# Mutating a minibinder against riboflavin synthase

The starting design was an 83-residue helical minibinder, set against a helix near the C-terminus of a gammaproteobacterial riboflavin synthase and against a neighbouring loop.

Target: MFTGIVQGTAEAVSILEKKDFRTHTIRMPEDQLSGLEPGASVAHNGCCLTVVSMEDDLVSFDLMQETLRITNLGELVTGDRVNFERAAKFGDEIGGHQMSGHIICTAEVTRVIDSENNRQVWFRMPSDLMKYVFTKGYIGIDGISLTIGDVDNDEFNVNLIPETLTRTNMSARQQGDRVNIEIDPQTQAIVDTVERVLNNRNK

Starting binder: GEEEIEEIVEQFPESAKEPVREVLEAVLGPPGENDHERALDGARKLYRESQLAAAQLAYYLVKEFGVDDEPLEAIEERIKAYQ

Co-folded model of the target and the binder:
Amino acid sequence: MFTGIVQGTAEAVSILEKKDFRTHTIRMPEDQLSGLEPGASVAHNGCCLTVVSMEDDLVSFDLMQETLRITNLGELVTGDRVNFERAAKFGDEIGGHQMSGHIICTAEVTRVIDSENNRQVWFRMPSDLMKYVFTKGYIGIDGISLTIGDVDNDEFNVNLIPETLTRTNMSARQQGDRVNIEIDPQTQAIVDTVERVLNNRNK
Amino acid sequence: GEEEIEEIVEQFPESAKEPVREVLEAVLGPPGENDHERALDGARKLYRESQLAAAQLAYYLVKEFGVDDEPLEAIEERIKAYQ
């Protein structure tokens, strides 16, 4: 389980390509290595991956083709930085919202509006997913738990405060960049249930 | 009918009653032109008011209508997490 409180960014130092498969090696900050072992879960831009090996501060993860296709991790190159979050311990206080680490799609950054203490970023999503996106709802963006601001057709925005900008790669996002999206599972559950009932109604 | 809807609505906290009613009227009432929009709007409002209430309504709908995509056990676990 993840909280959407990103712990920092990590540089991709090696990408080993195989047919329909990759191993990504990232350099994790020294203060985030304690207790990390093979088999542990770490979110990369919100995508849950499992540690397969470690050497000092270099941590390696295997990525299947479906992960590479659905997420922005398929576009990752050496030198890029990913947001990371180690899996939450049982009983931890949740500062964001409950997140699974399952990415449903990527969204495109369409506009960035900076001000003194805020960065507003607009995203475009597939239209069929906009039913889960509404003002003051929760959404996961590159593993960051965020509250949805304005919604306009197939676009929506979030407003990023300085703490988020300091701790994550959202400070570097520009128009045209793609970000990983996790729909709030509880929003998805109620919306999907209601739709299934309506679609099965034969009156 | 209308009686059934109100019996269910009364089981929810005051702040959640209107969104619950909106969802139930759309899914249990006579078919109308914008039932999808009304039901989704109600579900979104309900979620903003109370995640627990939203999970409880989802449980009711799955149980009563036998929709096959989400097991009741998973919904029960979410309800426990909110309490």

Binder helices 2, 3 and 4 met the target helix along its hydrophobic face, including Ile190, Val197 and Leu198. Helix 3 also reached the target loop around Phe134, and helix 5 touched target Gln186. All structures and binding outcomes here were computed, not measured.

## 1. D35A

D35A was predicted to destabilize the complex. Asp35, on binder helix 3, had formed a salt bridge with target Arg201. Alanine cannot pair with that charge, a plausible reason why the variant had no reliable binding position.

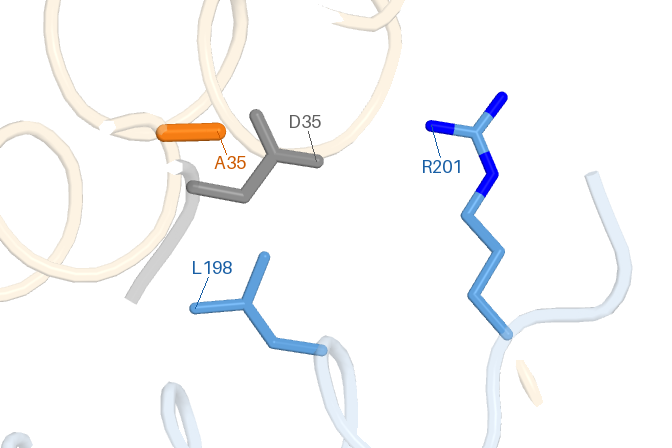
D35A beside target Leu198 and Arg201, with the old side chain gray, the new one orange and target residues blue. Throughout, dashed lines are the polar contacts of just the one model drawn; only those that persist from model to model count as bonds in the text.

## 2. V27D+R44I+R48I+F65W

Together, V27D+R44I+R48I+F65W were predicted to be damaging. Binder Val27 and Phe65 had rested on target Val197, while binder Arg44 and Arg48 had hydrogen-bonded to the target backbone at Lys131 and Thr135. Isoleucine side chains cannot make those bonds, but the variant's placement was uncertain and no single mutation could be blamed.

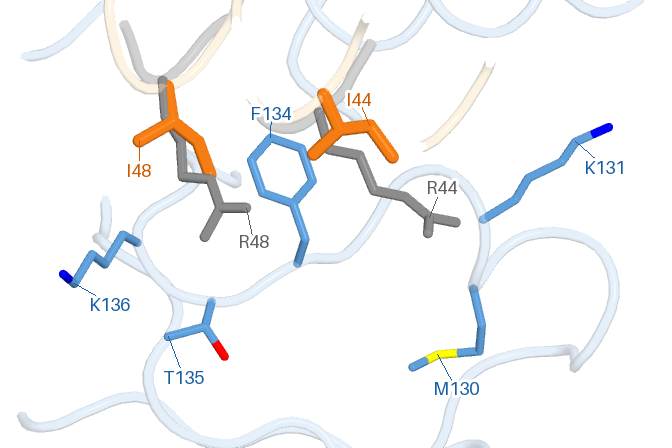
R44I and R48I beside target Met130, Lys131, Phe134, Thr135 and Lys136.

## 3. A58R

A58R was predicted to stabilize the complex greatly and was kept. On binder helix 4, Ala58 had only grazed target Ile190 and Thr193. Arginine lay against both, reached Ala189 and hydrogen-bonded to Thr193. Its long stem and polar tip probably suited this partly greasy, partly polar patch.

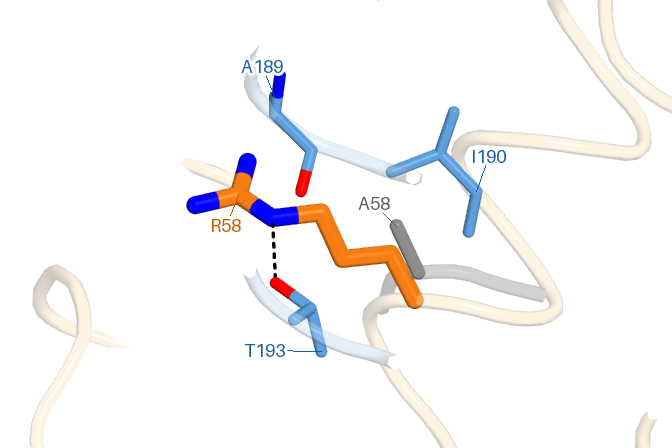
A58R with target Ala189, Ile190 and Thr193.

## 4. R78M

R78M was predicted to be tolerated, without improving on the best design so far. Methionine on binder helix 5 leaned on target Gln186 as arginine had, suggesting that this contact needed no charge.

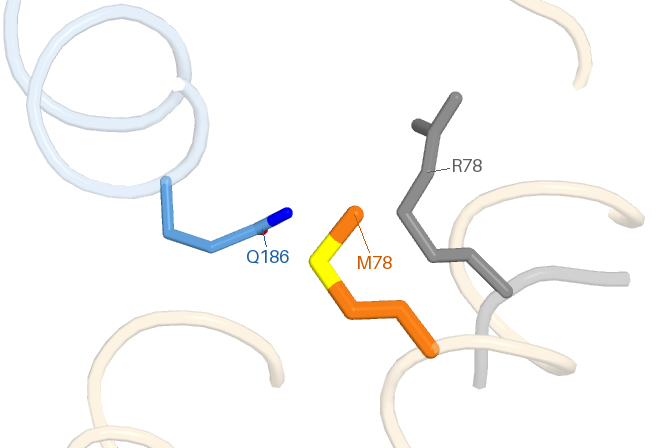
R78M next to target Gln186.

## 5. Y47H

With Y47H, predicted stability was about unchanged, and tyrosine stayed. Histidine on binder helix 3 kept the hydrogen bond to target Asp184 and the contact with Gln186. The smaller ring left Phe134 but met Thr187, perhaps an even trade.

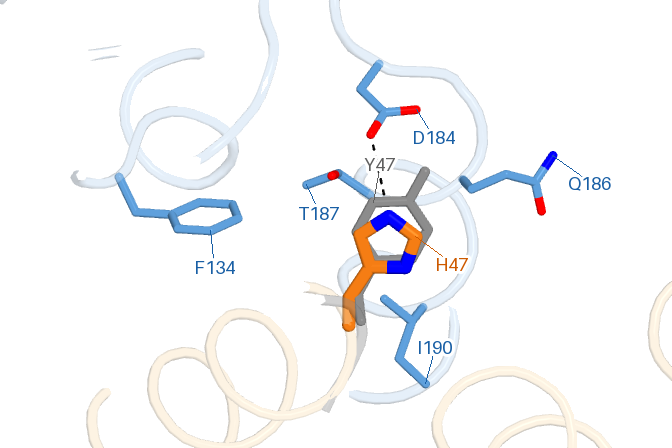
Y47H among target Phe134, Asp184, Gln186, Thr187 and Ile190.

## 6. V23I+V27L+H36M+E49R

The combination V23I+V27L+H36M+E49R was predicted to be neutral and was not kept. On binder helix 2, Ile23 still met target Val194, and Leu27 still met Val197 and Leu198. Binder Met36 preserved histidine's packing but lost its hydrogen bond to target Glu195. Position 49 made no lasting contact either way. Gains and losses may have cancelled.

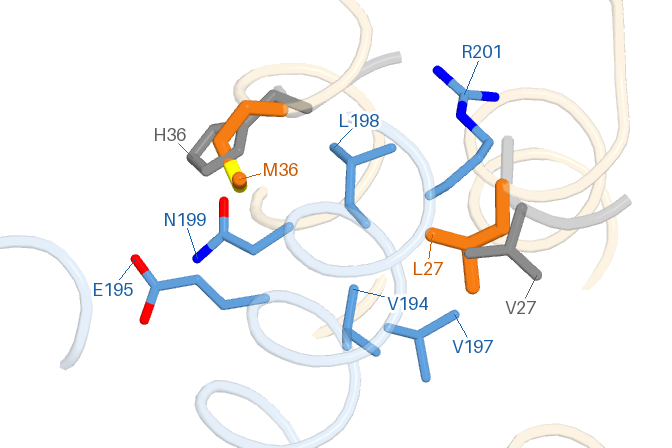
V27L and H36M along target Val194, Glu195, Val197, Leu198, Asn199 and Arg201.

## 7. L61I

L61I was predicted to be severely damaging. Leu61, on binder helix 4, had sat against target Thr193; isoleucine kept that contact and added Val197. The contacts did not explain the drop, though branching close to the backbone may have fitted this helical site poorly.

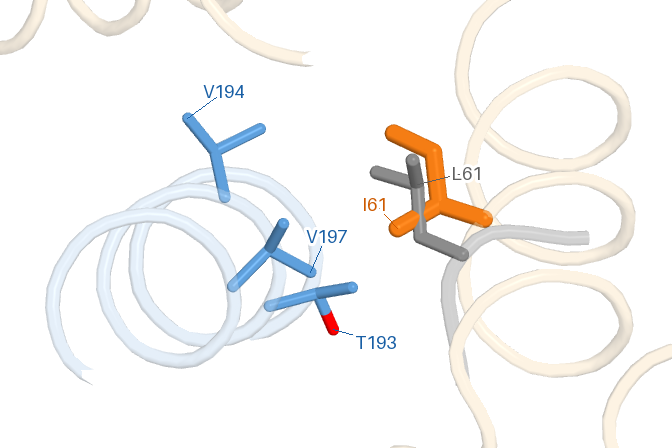
L61I facing target Thr193, Val194 and Val197.

## 8. V27L

On its own, V27L was predicted to be advantageous and joined A58R in the best design so far. Binder Leu27 retained valine's contacts with target Val197 and Leu198 and the backbone hydrogen bond to Arg201, while extending to Val194. That extra reach may have helped, and the other mutations in variant 6 had apparently masked the benefit.

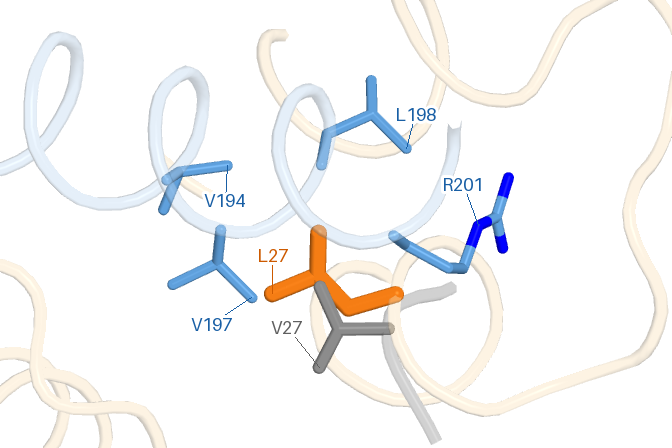
V27L with target Val194, Val197, Leu198 and Arg201.

## 9. L27M

L27M was predicted to destabilize the complex. Binder Met27 touched the same target residues as leucine (Val194, Val197 and Leu198) and kept the backbone bond to Arg201, so the contacts offered no clear cause.

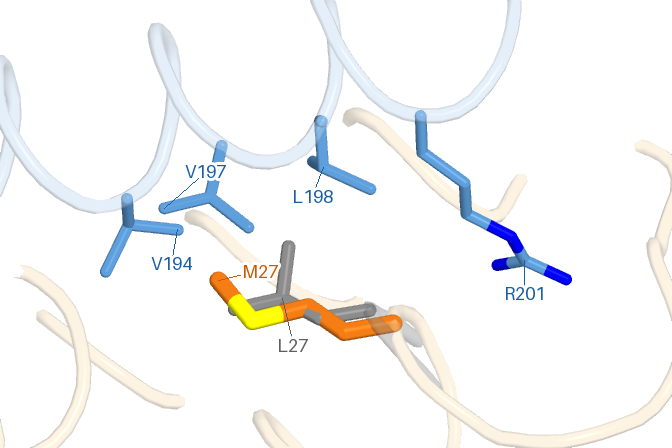
L27M with target Val194, Val197, Leu198 and Arg201.

## 10. A43V+R48E+A55L+Y82T

A43V+R48E+A55L+Y82T was predicted to stabilize the complex, and all four mutations were carried forward. On binder helix 3, Val43 added target Phe134 to alanine's contact with Val194. Glu48 lost arginine's hydrogen bond to the target backbone but lay against Thr135 and Lys136, whose positive charge may suit an acid.

Binder Leu55 reached target Gln186, which alanine had not, while Thr82 gave up tyrosine's faint touch there. The unchanged binder Tyr47 also gained target Gly137 and Ile190. The credit belonged to the set as a whole.

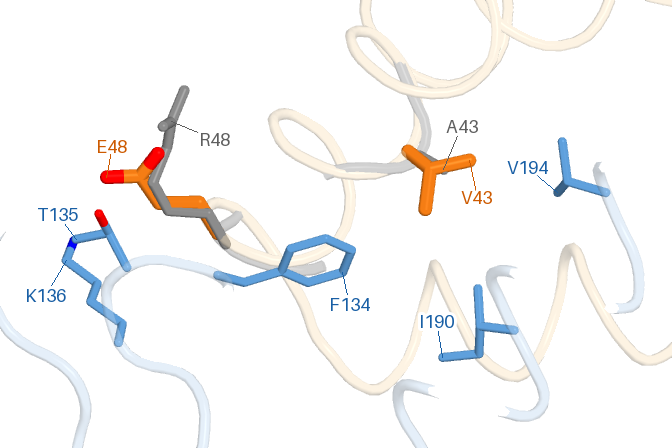
R48E and A43V near target Phe134, Thr135, Lys136, Ile190 and Val194, with the old binder laid onto the new pose.

## 11. L61R

A large destabilization was predicted for L61R. Binder Leu61 had by now been nestled against target Thr193, Val194 and Val197, and with arginine the binder could not be placed with confidence. A bulky, charged group was probably hard to bury there.

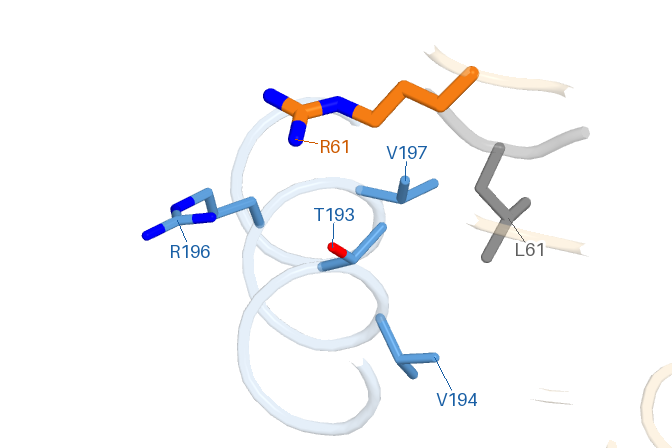
L61R, laid onto the earlier design's pose, near target Thr193, Val194, Arg196 and Val197.

## 12. R58L

R58L was predicted to destabilize the complex sharply. Binder Leu58 still covered target Ala189, Ile190 and Thr193, but lost arginine's hydrogen bonds to Thr193 and the Ala189 backbone. Together with variant 3, this suggested that the polar tip mattered and bulk alone was insufficient.

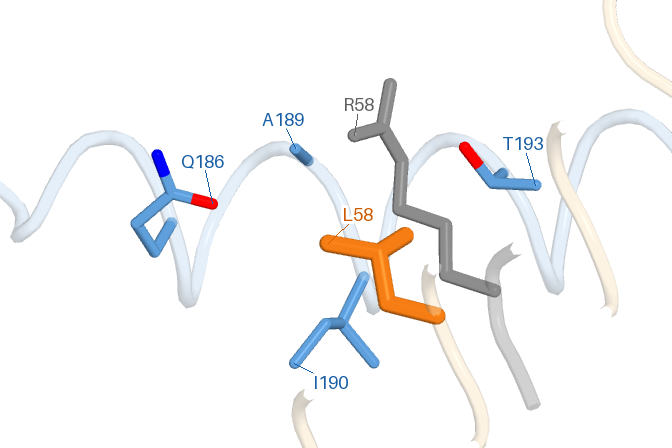
R58L with target Gln186, Ala189, Ile190 and Thr193.

## 13. G32E+E48R+A54S+R58L

G32E+E48R+A54S+R58L was predicted to be damaging. In the binder, loop residue Glu32 newly brushed target Arg201, Arg48 loosened glutamate's contact with Thr135 and Lys136, and Ser54, like alanine, only skimmed Ile190. Leu58 again lacked arginine's hydrogen bonds. The loss was smaller than with R58L alone, for reasons the contacts left unclear.

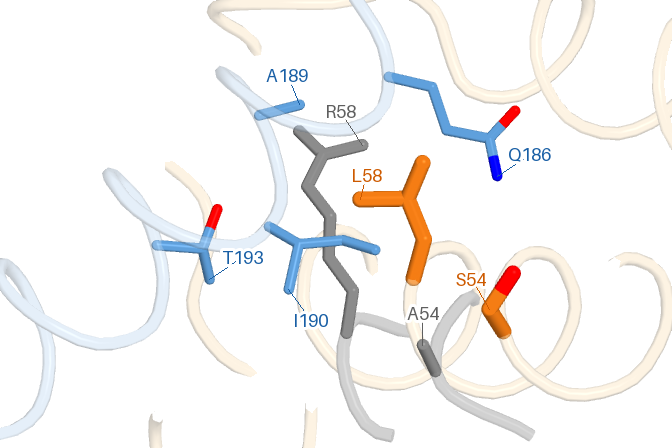
R58L and A54S near target Gln186, Ala189, Ile190 and Thr193.

## 14. L27E

L27E was predicted to be tolerated, with no gain, so leucine remained. Binder Glu27 kept target Val194 and Val197, lost Leu198 and made a backbone hydrogen bond to Lys203. The position evidently did not demand a hydrophobic residue; perhaps glutamate's stem could pack while its charge stayed exposed near the basic C-terminus of the target.

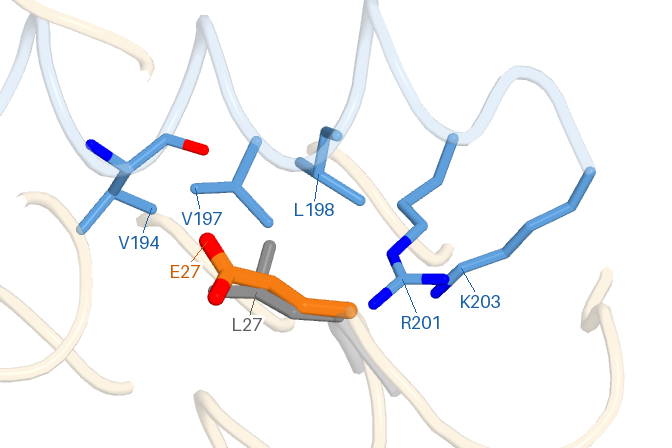
L27E with target Val194, Val197, Leu198, Arg201 and Lys203.

## 15. L28D+F65P+V67N+R78N

Heavy damage was predicted from L28D+F65P+V67N+R78N. Binder Pro65 lost phenylalanine's contact with target Val197, and Asn67, in the following loop, kept Val197 but lost Arg196. Binder Asn78 only just reached target Gln186, while Asp28, like leucine, hardly met Arg201. Proline may have distorted helix 4, but its effect was not isolated.

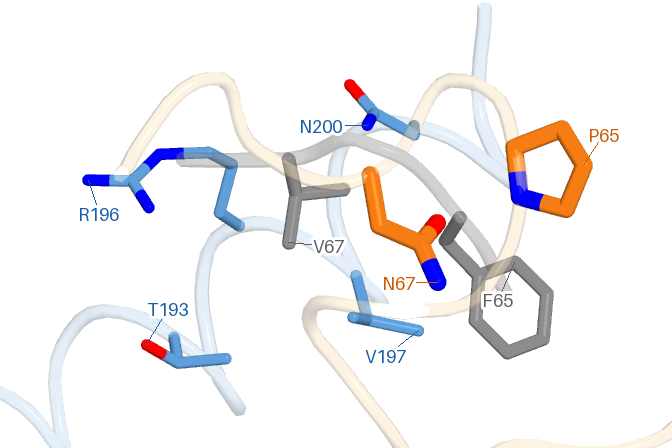
V67N and F65P near target Thr193, Arg196, Val197 and Asn200.

## 16. L55K

L55K was predicted to destabilize the complex. Lysine on binder helix 4 still met target Gln186, but the binder shifted, and its Arg58 lost the hydrogen bonds to target Ala189 and Thr193. A positive charge one helical turn from that arginine may have disturbed it.

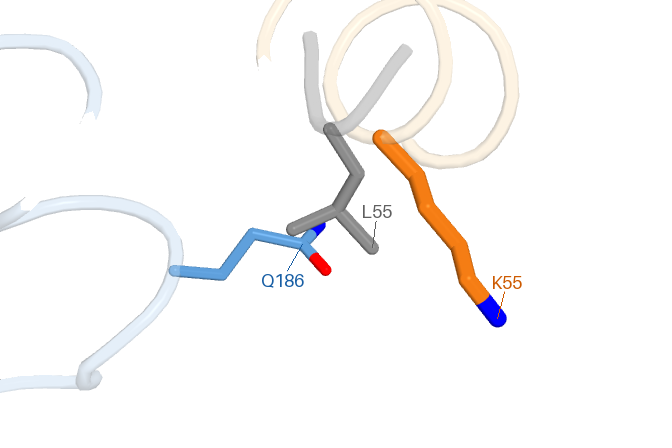
L55K beside target Gln186, with the old binder laid onto the new pose.

## 17. R78A

R78A was predicted to leave stability essentially unchanged and was not adopted. Binder Ala78 gave up most of arginine's contact with target Gln186, implying that this contact contributed little.

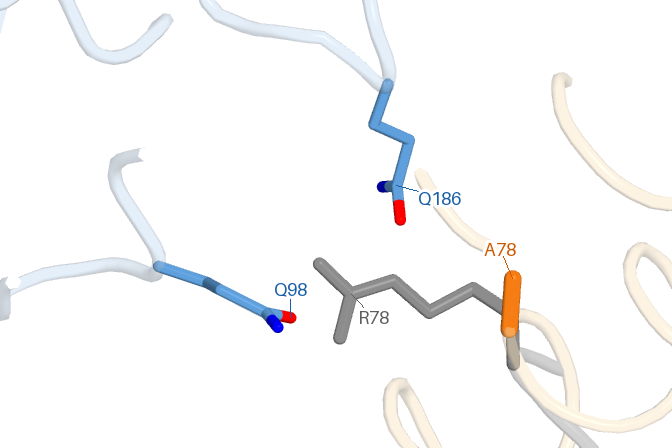
R78A with target Gln98 and Gln186.

## The best design and what the target wants

Variant 10 was the best overall. It carried V27L+A43V+R48E+A55L+A58R+Y82T and was predicted to be far more stable in complex than the starting design, with a confidently modelled interface.

Final binder: GEEEIEEIVEQFPESAKEPVREVLEALLGPPGENDHERALDGVRKLYEESQLAALQLRYYLVKEFGVDDEPLEAIEERIKATQ

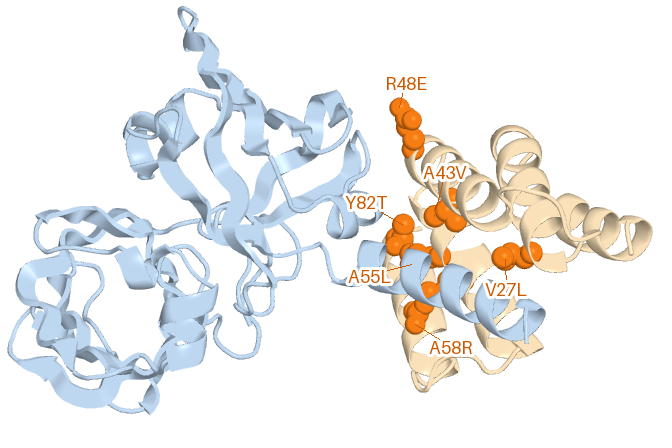
The final complex, with the target pale blue, the binder pale orange and side chains that differ from the start as orange spheres.

The predictions favor covering the target helix's hydrophobic face and pairing with the polar groups around it. The clearest preferences in the binder are Arg58, which packs and hydrogen-bonds around target Ala189 and Thr193; Leu61, against target Thr193, Val194 and Val197; and Asp35, opposite target Arg201. At binder position 27, they favor leucine over valine or methionine, though glutamate does about as well.

Binder Val43, Glu48 and Leu55 are favored as part of a set, facing target Phe134, Lys136 and Gln186 respectively. Position 47 accepts tyrosine or histidine, and position 78 appears permissive. The predictions argue against removing the acid at 35, shortening 58 or stripping its polar tip, putting isoleucine or arginine at 61, and placing lysine at 55.